# Side-chain replacements in a minibinder for a Selenomonas DUF7336 protein

The starting design was an 85-residue helical minibinder that laid its first two helices against a DUF7336 domain-containing protein from Selenomonas. All structures and binding changes described here were computed, not observed in experiments.

Target sequence, possibly one domain of the protein: MEYCYELGHYYENERGMDIFKILGIFSTREKAEQAQIMYSKKPGFRDYPMDCFYIDKHHINIGSWDTGFVHDDDDDFDE

Starting binder: SEEQLEELIKMLNRLSDKAEDEGLDMREIKQVQTQIIIMFMQALDDKERFKEDVVEFTEKAEKEFSPEEVELVSEFIEEMEKLLQ

On binder helix 1, Leu5, Ile9 and Leu12 covered the target strand from Ile22 to Ile25, and Asn13 hydrogen-bonded to the backbone of target Ile22. Binder Ser16, Met26, Lys30 and Gln33 surrounded target Phe20. Further along helix 2, binder residues from Thr34 to Gln42 met target His58, Ile60 and Asn61. Each mutant was made from and compared with the working design, the best sequence up to that point.

## 1. Glutamate in place of Asp45

The prediction for glutamate in place of Asp45 put the mutant level with the starting design. The aspartate, on helix 2, had no stable partner, whereas the longer glutamate hydrogen-bonded to target Asn61 and the backbone of target Met1. Binder Glu64 also gained a bond to target His71. Such bonds compete with water, which may explain the lack of benefit, and Asp45 was kept.

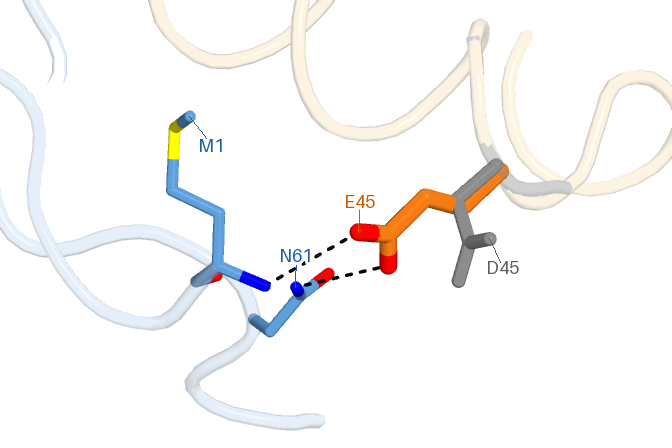
Glutamate (orange) in place of Asp45 (gray), with target Met1 and Asn61 in blue and the old binder overlaid on the new pose. Each close-up shows one of several predicted models, with close polar atoms joined by dashes; the text follows the consensus of the predictions, so the two can differ.

## 2. Replacements at positions 8, 12, 13 and 42

Once valine, lysine, serine and asparagine stood in place of Leu8, Leu12, Asn13 and Gln42, respectively, predicted affinity was far lower, and the mutant was dropped. It could not be placed reliably on the target, so only the old contacts offered clues.

Leu8 had grazed target Ile25, Leu12 had rested on target Ile22, and Asn13 and Gln42 had bonded to the target backbone at Ile22 and Asn61. A charge on a nonpolar patch and shorter hydrogen-bonding side chains were plausible causes, but their effects could not be separated.

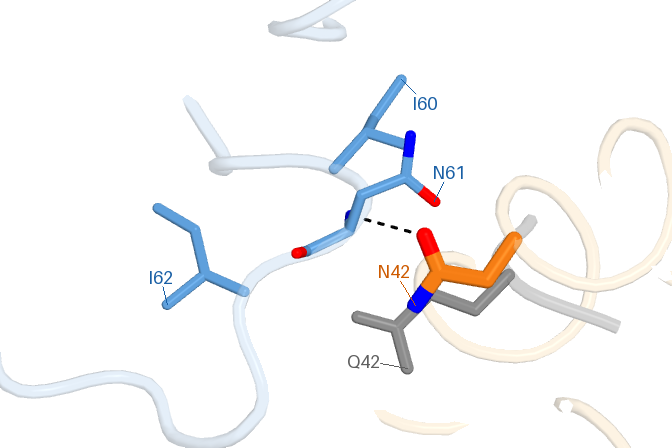
Asparagine in place of Gln42, with target Ile60, Asn61 and Ile62.

## 3. Arginine in place of Lys60

Arginine in place of Lys60 left modelled binding flat. The lysine, on helix 3, had made no lasting contact, while arginine lay against target Trp65 and bonded to its backbone. Binder Glu56 also reached Trp65, and binder Gln35 reached target Phe69. The broader contact with this target loop brought no clear advantage, and lysine stayed.

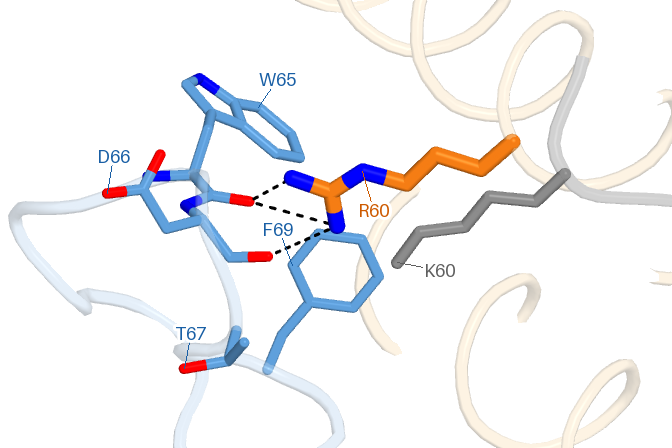
Arginine in place of Lys60, with target Trp65, Asp66, Thr67 and Phe69.

## 4. Replacements at positions 16, 29, 34 and 42

In predicted binding, phenylalanine in place of Ser16, tyrosine in place of Ile29, leucine in place of Thr34 and serine in place of Gln42 were together a large step backward. No dependable bound structure emerged, and the set was discarded.

Ser16 and, marginally, Ile29 had touched target Phe20, while Thr34 had met target His58. Larger side chains may have crowded these sites, and serine was probably too short to keep the bond from Gln42 to target Asn61. No single replacement could be blamed.

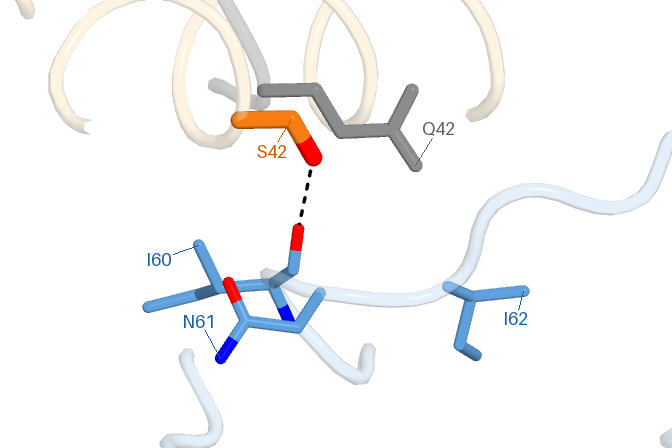
Serine in place of Gln42, with target Ile60, Asn61 and Ile62.

## 5. Proline in place of Lys30

With proline in place of Lys30, computed affinity fell steeply, and the binder's position became uncertain. The lysine had formed a salt bridge with target Glu6, hydrogen-bonded to target Tyr54 and lain against the rings of target Phe20 and Tyr54. Proline lacks both the reach and the charge, and with no backbone amide hydrogen it probably disturbed helix 2 as well. Lys30 was retained.

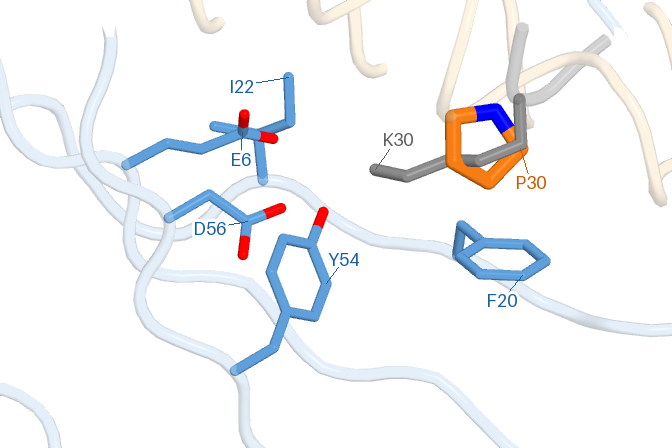
Proline in place of Lys30, with target Glu6, Phe20 and Tyr54.

## 6. Replacements at positions 16, 22, 30 and 41

Computed against the target, alanine, glutamine, histidine and leucine in place of Ser16, Glu22, Lys30 and Met41, respectively, came out level with the working design and were not adopted. His30 lost the salt bridge but hydrogen-bonded to target Glu6 and Tyr54 and stayed against Phe20, suggesting that it could fill much of lysine's role.

Ala16 gave up contact with target Phe20, Leu41 touched target Cys4 instead of Ile60, and binder position 22 remained outside the interface. A new salt bridge from binder Arg27 to target Asp18 may have offset some of the lost packing.

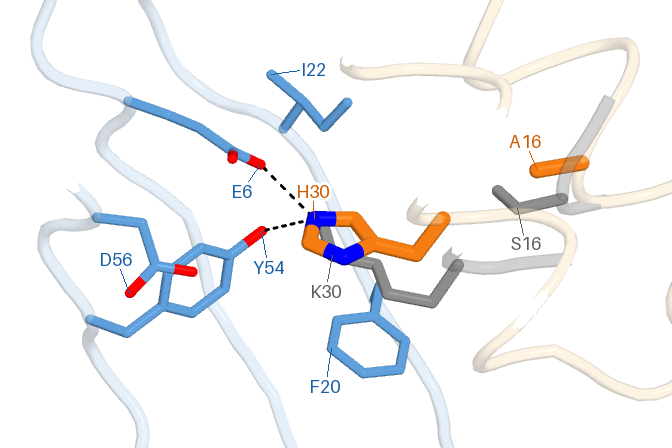
Histidine in place of Lys30 and alanine in place of Ser16, with target Glu6, Phe20, Ile22 and Tyr54.

## 7. Leucine in place of Phe65

Once leucine was in place of Phe65, expected affinity was essentially unchanged. The phenylalanine, in a binder loop, had no regular contact with the target, whereas leucine settled against target Phe69. This nonpolar pairing was apparently insufficient alone, and the working design stayed as it was.

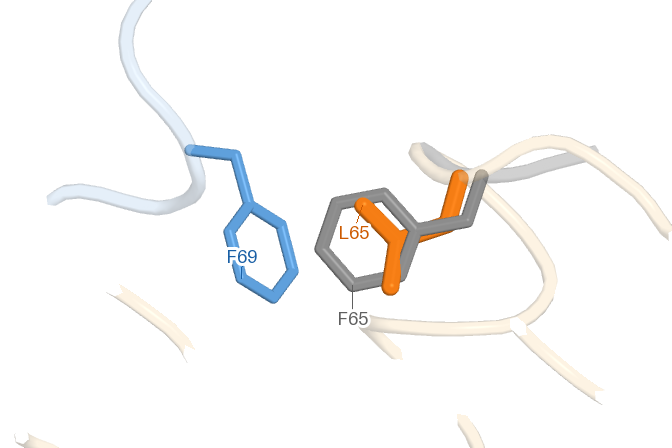
Leucine in place of Phe65, with target Phe69 and the old binder overlaid on the new pose.

## 8. Tyrosine in place of Ile29

Tyrosine in place of Ile29 brought predicted binding down and was not kept. The isoleucine, on helix 2, had only brushed target Phe20, and tyrosine found no stable partner. Nearby, binder Ser16 and Gln33 lost contact with Phe20, and binder Lys30 lost its hydrogen bond to target Tyr54. New polar contacts from binder Glu20 and Arg27 did not compensate. The bulky ring probably disturbed the fit of its neighbours around Phe20.

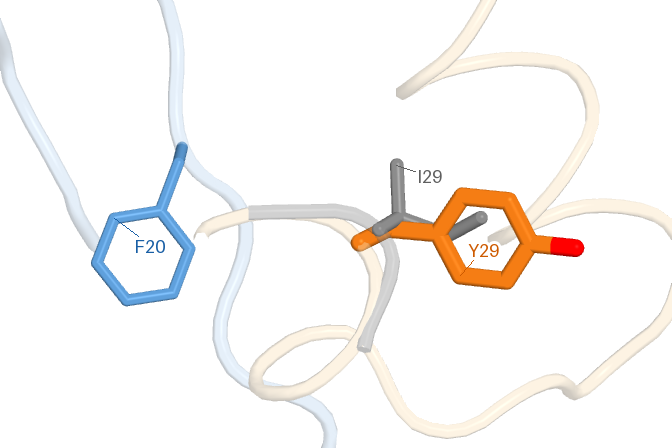
Tyrosine in place of Ile29, with target Phe20.

## 9. Phenylalanine in place of Met41

In modelled binding, phenylalanine in place of Met41 was neither a gain nor a loss. The ring kept methionine's contact with target Ile60 and added target Met1, Cys4 and Ile25. Among other shifts, however, binder Ser16 and Met26 came away from target Phe20. Gains at one site may have been cancelled at another, and Met41 remained.

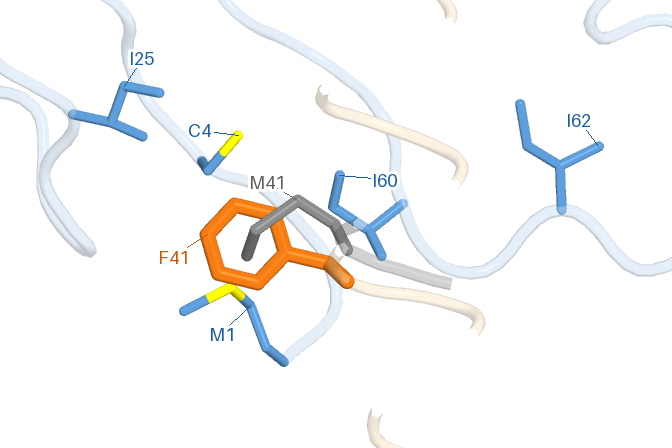
Phenylalanine in place of Met41, with target Met1, Cys4, Ile25 and Ile60.

## 10. Replacements at positions 34, 40, 61 and 65

With valine in place of Thr34, tyrosine in place of Phe40, valine in place of Ala61 and leucine in place of Phe65, predicted affinity rose. All four replacements entered the working design.

Val34 touched target His58, as threonine had, and position 40 stayed clear of the target. Val61 and Leu65 both lay against target Phe69, whose backbone gained a hydrogen bond from binder Glu64. Some contacts lapsed, including that of binder Ile37 with target His58. Fuller nonpolar cover for the Phe69 ring was a plausible source of the gain. Leu65 alone had made no clear difference, however, and the other replacements were never isolated.

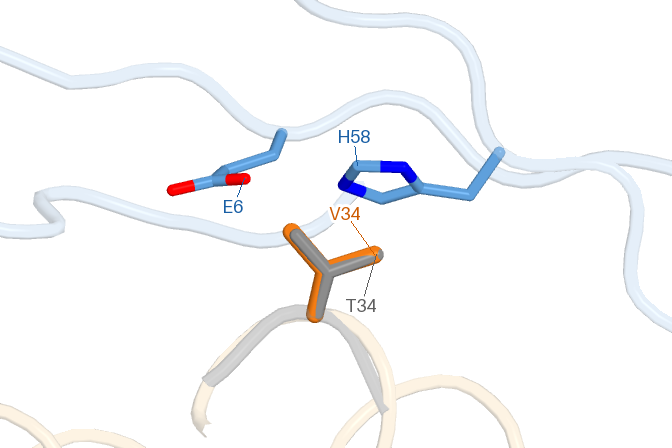
Valine in place of Thr34, with target Glu6 and His58 and the old binder overlaid on the new pose.

## 11. Arginine in place of Glu20

The prediction for arginine in place of Glu20 put it above the working design, and it was carried forward. The glutamate, on helix 1, had touched target Ile19 and bonded to the backbone of target Phe20. Arginine gave up that bond but stretched across target Met17 and Ile19, while binder Ile38 picked up contact with target His58. The long side chain probably suited this nonpolar stretch, and its positive charge may have complemented the acidic target.

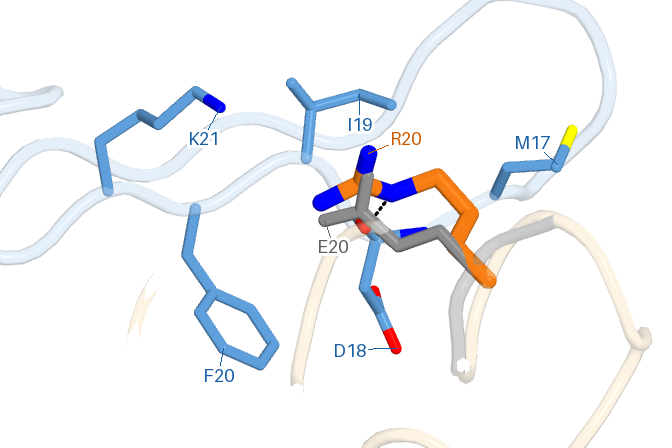
Arginine in place of Glu20, with target Met17, Asp18, Ile19 and Phe20.

## 12. Arginine in place of Gln4

Once arginine was in place of Gln4, computed affinity was higher, and this mutant became the working design. Neither side chain, near the start of helix 1, held any lasting contact with the target, so the contacts did not explain the gain. Long-range attraction to the negatively charged target was one possibility.

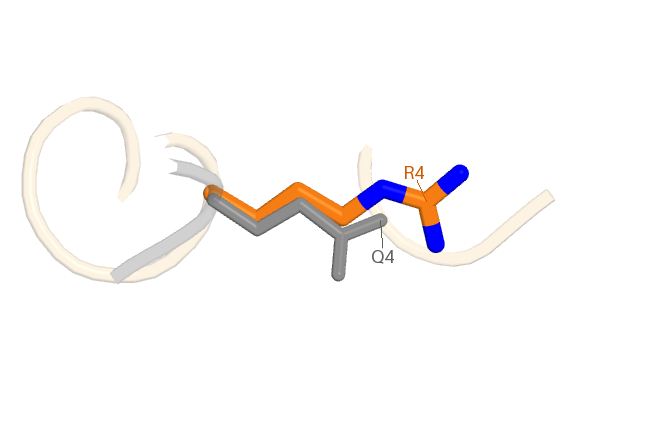
Arginine in place of Gln4, with no target residue near enough to be drawn.

## 13. Replacements at positions 30, 31, 41 and 45

Isoleucine in place of both Lys30 and Gln31, tyrosine in place of Met41 and valine in place of Asp45 sent predicted binding sharply down, and none was kept. Ile30 still touched target Phe20 but lost the polar links to target Glu6 and Tyr54. Gln31, which in the working design bonded to the backbone of target Val70, gave way to purely nonpolar contacts with target Trp65 and Phe69.

Tyr41 reached the same target residues as phenylalanine had, and Val45 lost only marginal contacts. The missing polar bonds at positions 30 and 31 were thus the likeliest cause, although neither replacement was tested alone.

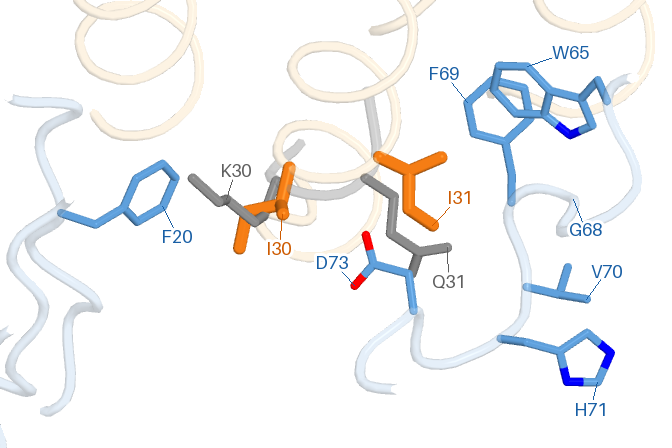
Isoleucine in place of Gln31 and Lys30, with target Phe20, Trp65, Phe69 and Val70.

## 14. Arginine in place of Lys60, on a different background

In expected binding, arginine in place of Lys60 was neither an advance nor a setback. By this stage lysine itself lay on target Trp65 and bonded to its backbone. Arginine bonded to the backbone of target Thr67 instead and also touched Phe69, while binder Gln42 lost its bond to target Asn61. Either long, basic side chain appeared to serve, and lysine stayed.

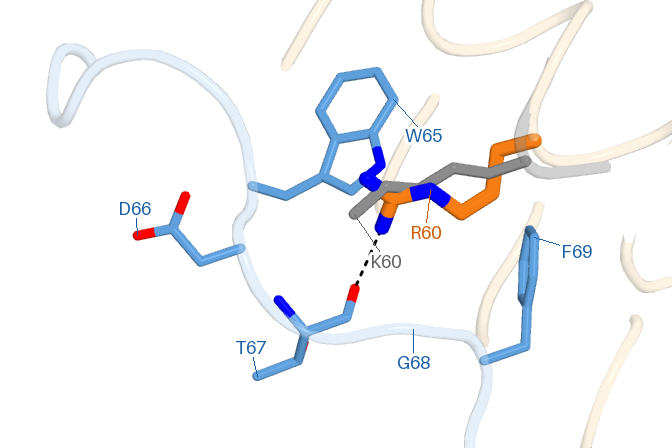
Arginine in place of Lys60, with target Trp65, Thr67 and Phe69.

## 15. Leucine in place of Glu28

With leucine in place of Glu28, modelled affinity stayed about where it was, and the replacement was not adopted. The glutamate, on helix 2, had only skimmed target Phe69, whereas leucine rested on both Phe69 and target His71. Binder Arg49 lost a hydrogen bond to target Asn61. With Phe69 already well covered, more packing there may have had little to add.

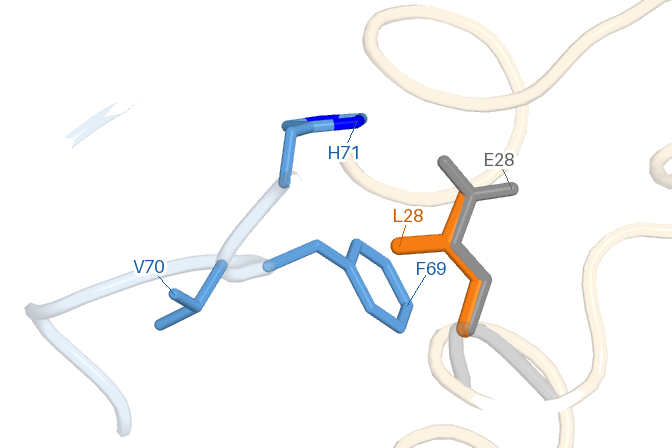
Leucine in place of Glu28, with target Phe69, Val70 and His71.

## 16. Alanine in place of Met26

Alanine in place of Met26 left predicted binding flat, and methionine was retained. This helix 2 residue had touched target Asp18 and Phe20, and alanine kept only Phe20. Binder Ser16 and Ile37 lost contact with target Phe20 and Glu6, respectively, while binder Arg27 gained a bond to target Tyr10. Methionine's length appeared dispensable.

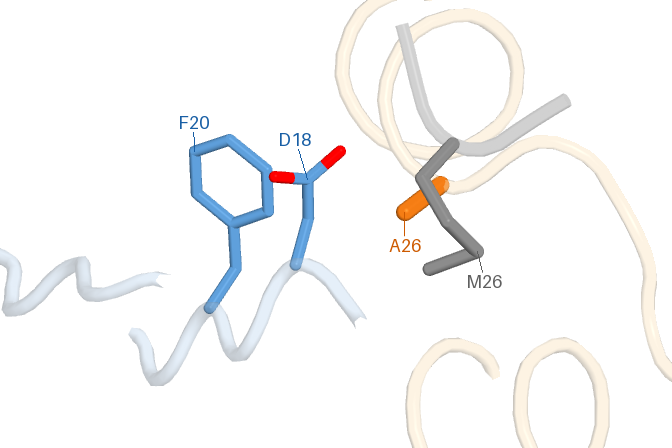
Alanine in place of Met26, with target Asp18 and Phe20.

## The final design and what the predictions favored

The best design was mutant 12, which carried Arg4, Arg20, Val34, Tyr40, Val61 and Leu65. It was predicted to bind far better than the starting design, and its interface was modelled with confidence.

Final binder: SEERLEELIKMLNRLSDKARDEGLDMREIKQVQVQIIIMYMQALDDKERFKEDVVEFTEKVEKELSPEEVELVSEFIEEMEKLLQ

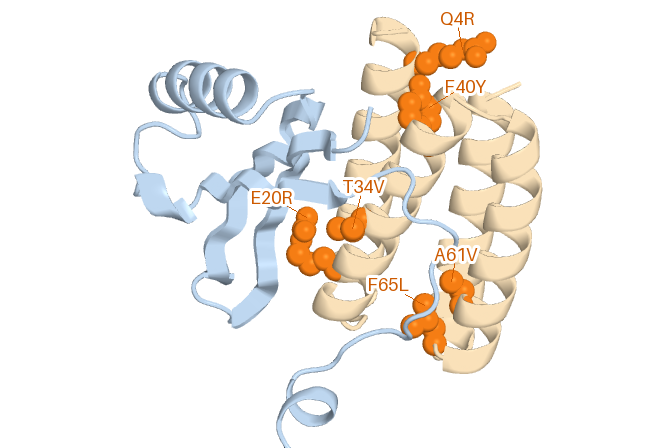
The final complex, with the target in pale blue, the binder in pale orange and the side chains that differ from the start as orange spheres.

The predictions favored aliphatic side chains at binder positions 5, 9 and 12 over target Ile22 to Ile25, and nonpolar ones at 34, 37, 38 and 41 against target Ile25, His58 and Ile60. Within this packing, binder Asn13, Gln31 and Gln42 bonded to the target backbone. Position 30 was best served by a side chain able to lie on target Phe20 while bonding to Glu6 and Tyr54, namely lysine or possibly histidine.

They also favored arginine at binder positions 4 and 20, and the combination that set binder Val61 and Leu65 against target Phe69. Lysine or arginine at position 60 covered target Trp65.

The predictions disfavored proline at position 30, tyrosine at position 29, and combinations that removed polar anchors or added bulk around target Phe20. Extra contacts alone, at positions 28, 41, 45 or 60, brought no clear gain in predicted affinity.